# Minibinder variants against a GmrSD domain protein

The target was a GmrSD restriction endonuclease domain-containing protein from Gammaproteobacteria.

Target sequence: TGGTADRNRSHWSTSKTPSYTKSVSWQHHLWADKYERYSDEFEQEHEFNNYRNRLGDLVLLPRGSNQSYGDLCYDQKQPHYIKENLLAKSLCPLAYMNNPNFNQLRNVFGLPFKPHDSFKKQDVDERQSLYKIICENIWDHNL

Starting binder sequence: DPIKELRKLIKEFKIKTKIEKELLEGDFFNKDDIEKLMEKHGAKPENFFILLNYILDNNISLKEVRKELKKND

Modelled complex:
């Protein structure tokens, strides 16, 4: 089954695992590879492909979860993200309710997390900026 | 202990190399660019996301993460 296959293909098969073990390494596109759904925002398919492959269109999900979403539209997937890791769950409005640790993280480090009811070109840009700001907070050696 | 596991991940994934300047100066962070950058520094591309997810999901202070990264330099 998928769980066994994921474990057998994991780079971490020999280690005792934290909650983010060998099955969490698949890149998940928020946009399915369906240019026709986005032709209102993109005149050319290569423009869509460029945006779809940006970091802002990606989260990291377990292989089984990634496969289970298939080619669903963002709107169909987003409510299910609440059960995933913080980067994915932060797309869902429910993640912002009764989550003081997350709210503190956002406020203390100025991280521009927000819910994304829909996911358009601007949303990709916003998530990419978020990831850059997180990286700046982690790797800024002036601090 | 989340901090002990963080140290283990940082050391095992070799994330503390010299990727920060190249990552921070990039205007376009697509997955191919991240994969090339990570491989250039001897790291596996998925390790970036694994570390990030671990830090955020365990609510590890970014100040603590920076401290641990500096120790591994």
């Amino acid at each position: 089954t998928g769980g066994t296959a994921d474990r057998n293909r994991s780079h971490w098969s020999t280690s005792k695992t934290p909650s983010y073990t060998k099955s969490v390494s698949w890149q998940h596109h928020l946009w399915a590879d369906k240019y026709e759904r986005y032709s209102d925002e993109f005149e050319q398919e290569h423009e869509f492909n460029n945006y779809r492959n940006r970091l802002g269109d990606l989260v990291l999900l377990p292989r089984g979860s990634n496969q289970s979403y298939g080619d669903l539209c963002y709107d169909q997937k987003q409510p299910h993200y609440i059960k995933e890791n913080l980067l994915a769950k932060s797309l869902c409005p429910l993640a912002y309710m009764n989550n003081p640790n997350f709210n503190q993280l956002r406020n203390v480090f100025g991280l521009p997390f927000k819910p994304h009811d829909s996911f358009k070109k601007q949303d990709v840009d916003e998530r990419q900026s978020l990831y850059k700001i997180i990286c700046e907070n982690i790797w800024d050696h002036n601090l | 202990d989340p901090i002990k596991e963080l140290r283990k991940l940082i050391k095992e994934f070799k994330i503390k190399t010299k990727i920060e300047k190249e990552l921070l100066e990039g205007d376009f962070f697509n997955k191919d660019d991240i994969e090339k950058l990570m491989e250039k520094h001897g790291a596996k591309p998925e390790n970036f996301f694994i570390l990030l997810n671990y830090i955020l999901d365990n609510n590890i202070s970014l100040k603590e993460v920076r401290k641990e990264l500096k120790k591994n330099d």

All structures and binding effects described here came from computational prediction, not laboratory measurement.

## Step 1: D57W

Judged against the starting design, the D57W variant's predicted hold on the target was looser. In binder helix 4, D57 had rested against target N85 and hydrogen-bonded to the backbone of target L86. With tryptophan, the binder could not be placed reliably, perhaps because the bulky ring could not replace that acidic hydrogen-bond acceptor.

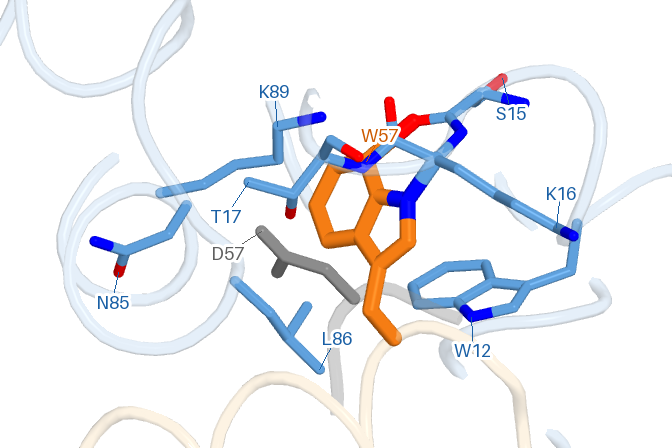
D57W near target N85 and L86, with the old side chain gray, the new one orange and target residues blue. Throughout, dashed lines are the polar contacts of just the one model drawn; a bond that most other predictions lack is treated as absent in the text.

## Step 2: F49W

In mutant F49W, predicted binding was roughly preserved. The helix 4 phenylalanine had contacted target L55 and L60. Tryptophan kept both, reached target L87 and Y131, and hydrogen-bonded to target Q27, while some contacts elsewhere disappeared. The site apparently accepted a larger ring without rewarding it, and the binder kept F49.

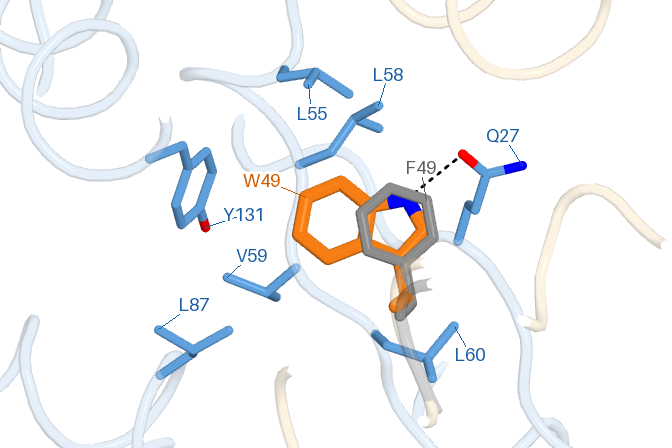
F49W among target Q27, L55, L60, L87 and Y131.

## Step 3: K31S, F49T

K31S with F49T was likely a large setback, and no dependable complex emerged. Binder K31, in helix 3, had touched target Q27, H29 and L58, while binder F49 had covered two target leucines. Small polar replacements probably left these surfaces poorly covered, though neither edit was tested alone.

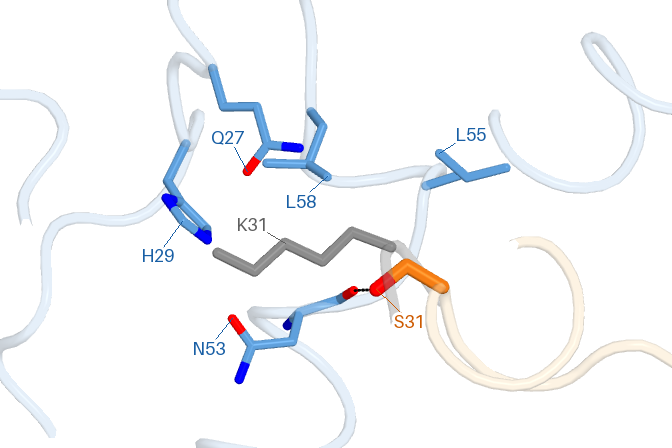
K31S near target Q27, H29, N53 and L58.

## Step 4: D57E, L62F

Modeling suggested that, upon D57E and L62F, the binder gained considerable affinity. E57 retained the hydrogen bond to the target's L86 backbone. In helix 5, F62 met the same target residues as leucine had: F109, L111, N137 and I138. Its ring may have filled this mostly nonpolar patch better, but the edits' contributions were not separated. Both were carried forward.

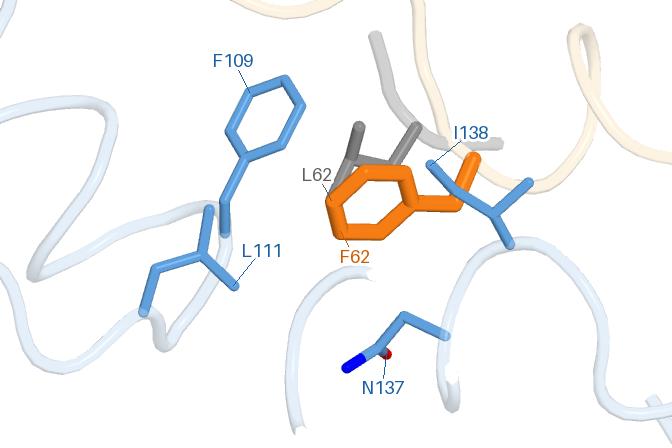
L62F beside target F109, L111, N137 and I138.

## Step 5: E35W

Relative to the best design so far, E35W made a poorer predicted binder. In helix 3, E35 had touched target W26 and hydrogen-bonded to target Q27. Tryptophan instead lay against target Q27, L55 and L58, and binder K31 lost some packing. The added nonpolar contact apparently did not repay these losses.

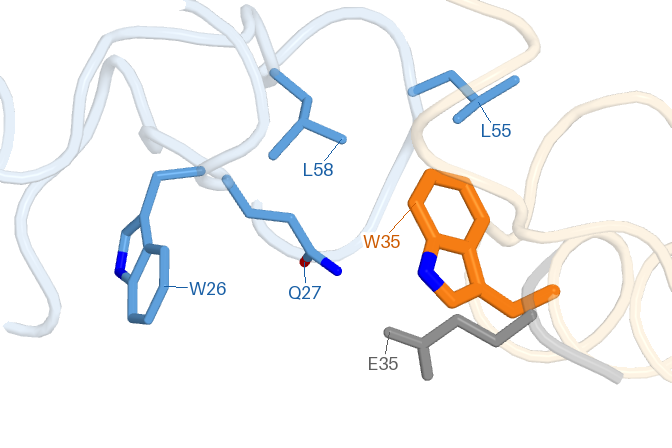
E35W near target W26, Q27, L55 and L58.

## Step 6: E12L, F13L, F29I, R66A

E12L, F13L, F29I and R66A yielded a binder expected to grip far less firmly than the best design so far. In the binder's loop, I29 held onto target L55 but lost phenylalanine's contacts with target Q128, Y131 and K132. In helix 5, A66 gave up a hydrogen bond to the target's N137 backbone and packing against target I138. The two helix 1 positions hardly engaged the target before or after.

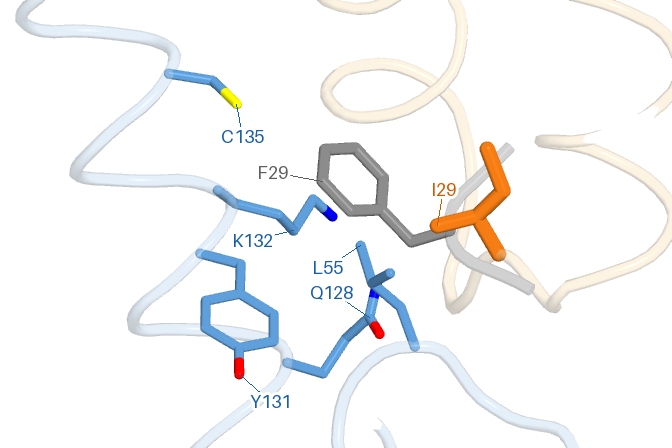
F29I near target L55, Q128, Y131 and K132.

## Step 7: K31Y, I50K, N53V, R66W

With K31Y, I50K, N53V and R66W, the modeled hold was looser than that of the best design so far, and the binder shifted. Valine at binder position 53, in helix 4, could not reproduce asparagine's hydrogen bonds to the backbone of target L86 and L87. Binder Y31 and W66 lost hydrogen bonds to target Q27 and N137, respectively, while K50 put a charge beside target L60. Any of these could have contributed.

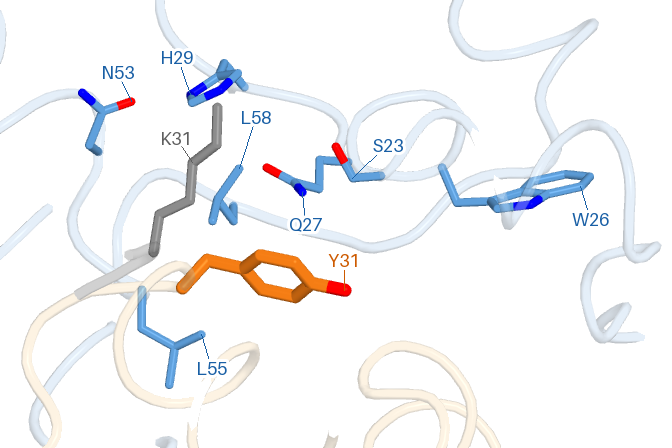
K31Y near target W26, Q27, N53 and L58.

## Step 8: F29I, I60E

In the F29I, I60E mutant, computed binding was diminished. Binder I29 touched only target R54, losing the backbone pairing with target L55 and the contacts along the target's Q128–K132 stretch. Binder loop position 60 merely grazed target F109 either way, making the missing aromatic ring the likelier cause.

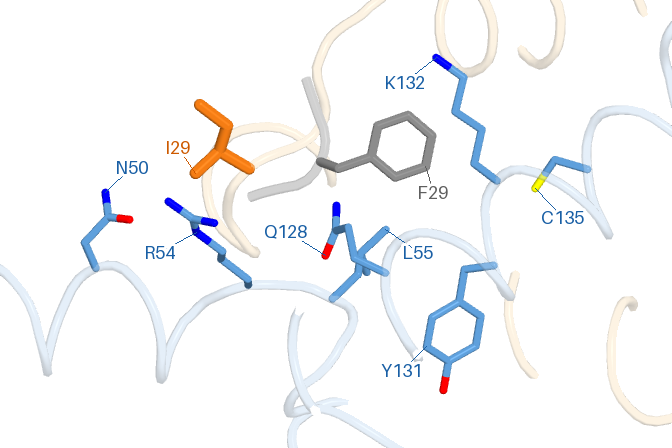
F29I near target R54, L55, Q128 and Y131.

## Step 9: E46A, F48Y, L56P, E57S

Combining E46A, F48Y, L56P and E57S, all in binder helix 4, was likely a major setback. A46 lost target V24 and W26, Y48 traded target C135 for W139, P56 lost target L87, and S57 lacked the hydrogen bond to target L86. Proline may also have distorted the helix.

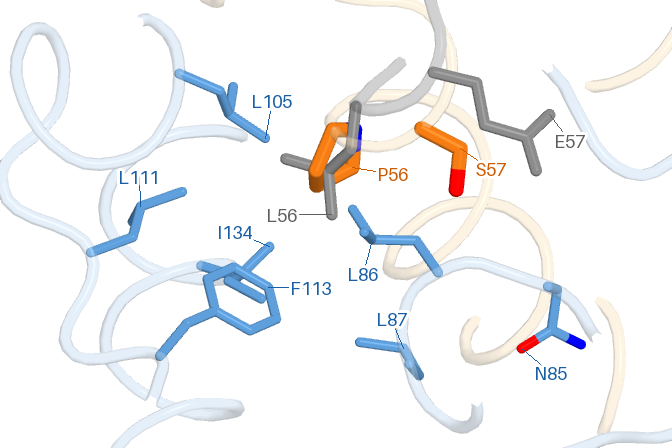
L56P and E57S near target L86, L87 and L105.

## Step 10: L56I

Modeling suggested that, upon L56I, the binder lost much of its affinity. Leucine had nestled against target L86, L87 and L105. Isoleucine missed target L87, and several other binder residues lost touch with target W26. Since the two side chains are equal in size, branching nearer the backbone probably spoiled the fit.

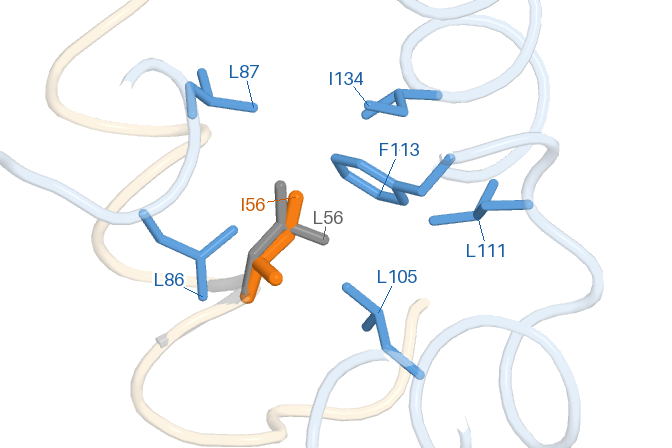
L56I among target L86, L87 and L105.

## Step 11: K44R, L52E, L56D, N59L

Relative to the best design so far, K44R, L52E, L56D and N59L made a far poorer predicted binder, with no reliable placement. In helix 4, L52 had contacted target I134 and W139, and L56 a cluster of target leucines. Burying acids there would presumably be costly. The edited loop positions, 44 and 59, had made little or no contact.

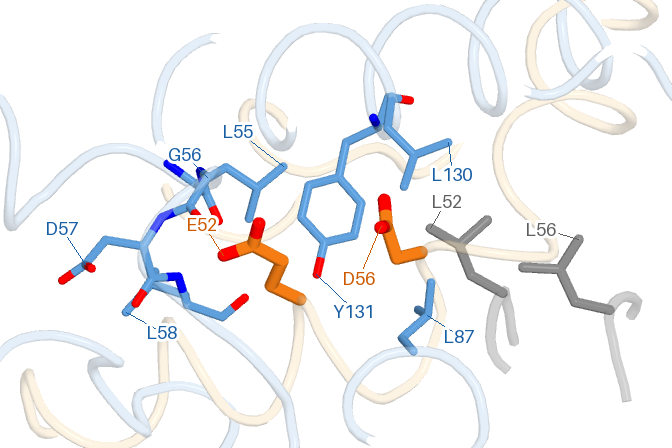
L52E and L56D, overlaid on the earlier design's pose, near target L55, L87 and Y131.

## Step 12: I34F

I34F yielded a binder predicted to grip much more firmly than the best design so far, and it was carried forward. Both side chains at this helix 3 position contacted target W26 and L55, so the broader ring plausibly covered the same nonpolar surface more fully. Elsewhere, binder I55 reached target I138, and binder E35 lost its hydrogen bond to target Q27.

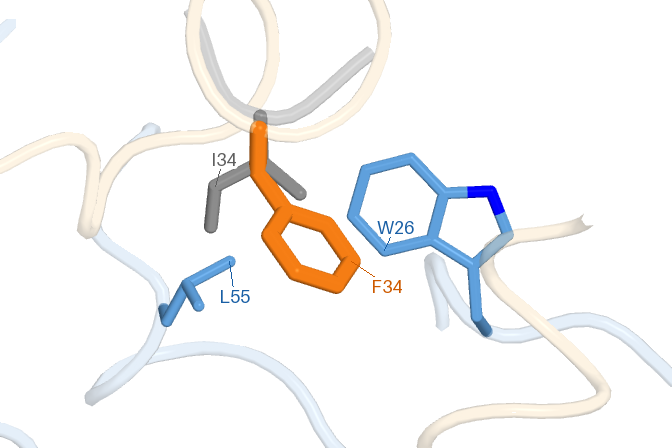
I34F beside target W26 and L55.

## Step 13: E5K, K8L, E20F, N59G

With E5K, K8L, E20F and N59G, the computed hold was firmer than that of the best design so far. In helix 2, F20 lay against target C135 and I138, whereas glutamate had touched target W139. That nonpolar match may have helped, although it was not tested alone. Binder G59 lost a hydrogen bond to target N101, and the helix 1 edits made almost no contact. All four were kept.

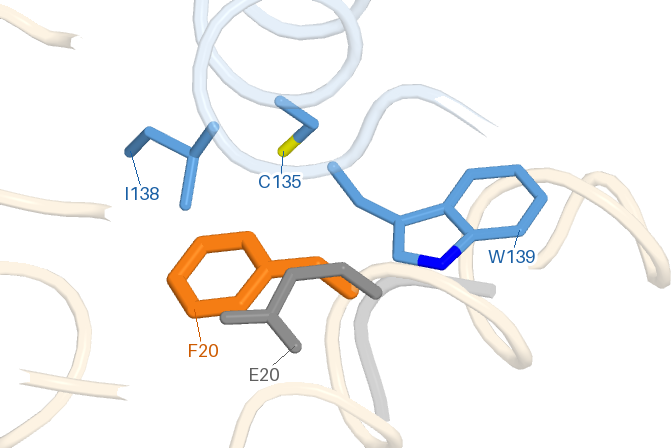
E20F near target C135, I138 and W139.

## Step 14: L9I, F49H, L52F, E57K

In the L9I, F49H, L52F, E57K mutant, predicted binding was sharply diminished. The binder's more polar H49 kept target L60 but lost target W26 and Y131. K57 reversed the charge and lost the hydrogen bond to target L86. Binder F52 gained contacts with target Y131, C135 and I138, evidently without compensating, while I9 in helix 1 had no steady partner.

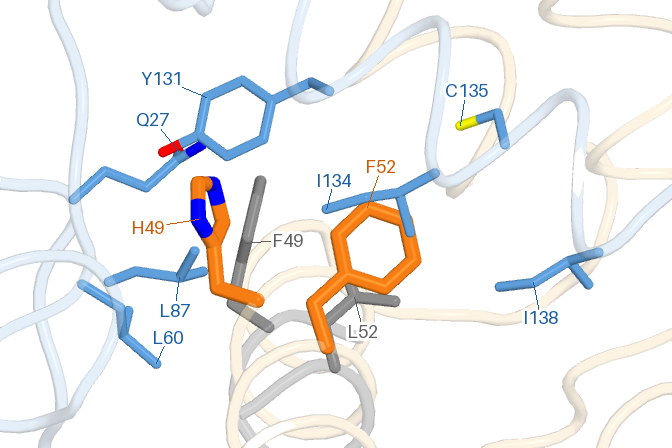
F49H and L52F near target L60, Y131, I134 and I138.

## Step 15: F29W, K31A

F29W with K31A was likely a wash, and neither was kept. Binder W29 preserved most of phenylalanine's contacts, including the backbone pairing with target L55. Binder A31 lost target Q27 and H29 but kept its backbone bond to target N53, suggesting that the lysine side chain was dispensable in this setting.

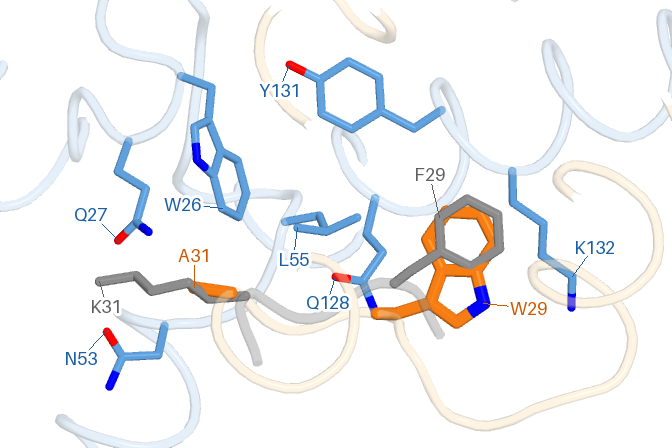
F29W and K31A near target W26, N53, L55 and Y131.

## Step 16: I60M, R66Q

Modeling suggested that, upon I60M and R66Q, the binder retained its affinity. Binder Q66 lost target L143 but hydrogen-bonded to the backbone of target N137 and I138, so a neutral donor apparently sufficed. M60 only brushed target F109. The best design so far was unchanged.

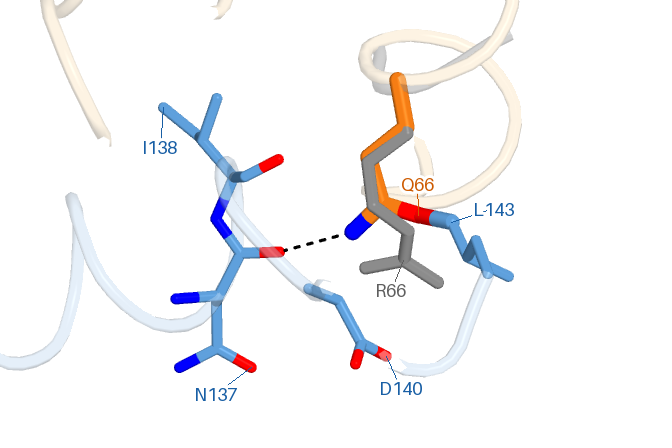
R66Q near target N137, I138 and L143.

## Step 17: K5Q, T17S, F29W, K31A

Relative to the best design so far, K5Q, T17S, F29W and K31A made a roughly equivalent predicted binder and were not kept. Binder W29 and A31 behaved as in step 15. In helix 2, S17 touched target W139 as threonine had, and binder Q5 made no lasting contact.

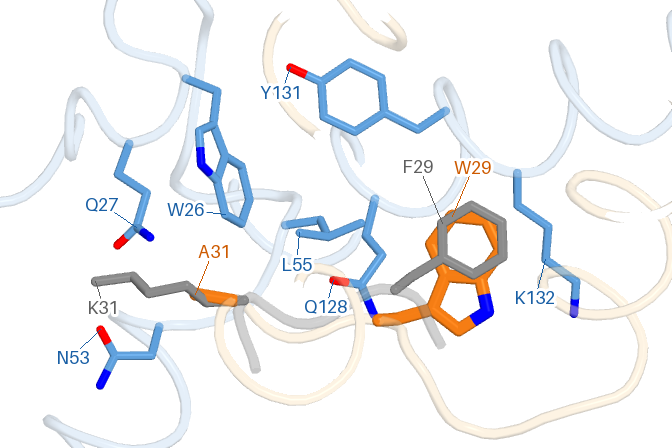
F29W and K31A near target Q27, N53, Q128 and K132.

## The overall best design

The step 13 design ranked highest, with predicted binding far better than the start's. It carried E5K, K8L, E20F, I34F, D57E, N59G and L62F.

Final binder sequence: DPIKKLRLLIKEFKIKTKIFKELLEGDFFNKDDFEKLMEKHGAKPENFFILLNYILENGISFKEVRKELKKND

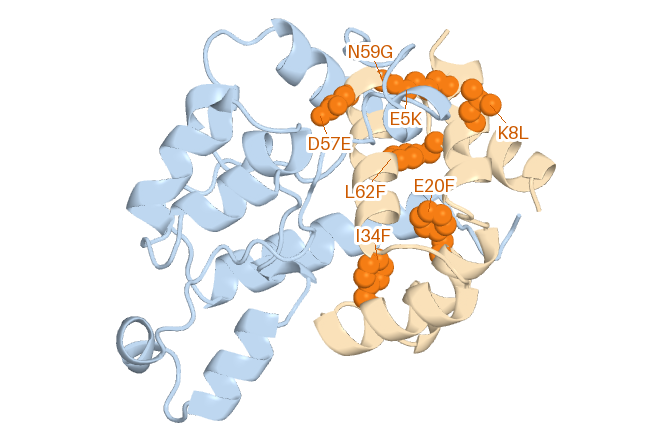
The final complex, with the target pale blue, the binder pale orange and side chains differing from the start as orange spheres.

## What the target wanted from a binder

The predictions favored aromatic side chains around target W26, L55 and Y131: phenylalanine at binder position 34, the only gain traced to a single edit, and phenylalanine or tryptophan at 29 and 49. They also favored leucine at binder position 56, against target L86 and L87. Binder F20 and F62, both contacting target I138, appeared in improvements only alongside other edits.

Favored designs also hydrogen-bonded to the target's backbone, using asparagine at binder position 53, an acid at 57, arginine or glutamine at 66, and the main chain at 29 and 31.

The clearest binder edits to avoid were L56I, D57W and E35W, each predicted to weaken binding alone. Combined edits argued less directly against isoleucine at 29, smaller polar residues at 49, acids at 52 and 56, and proline within helix 4.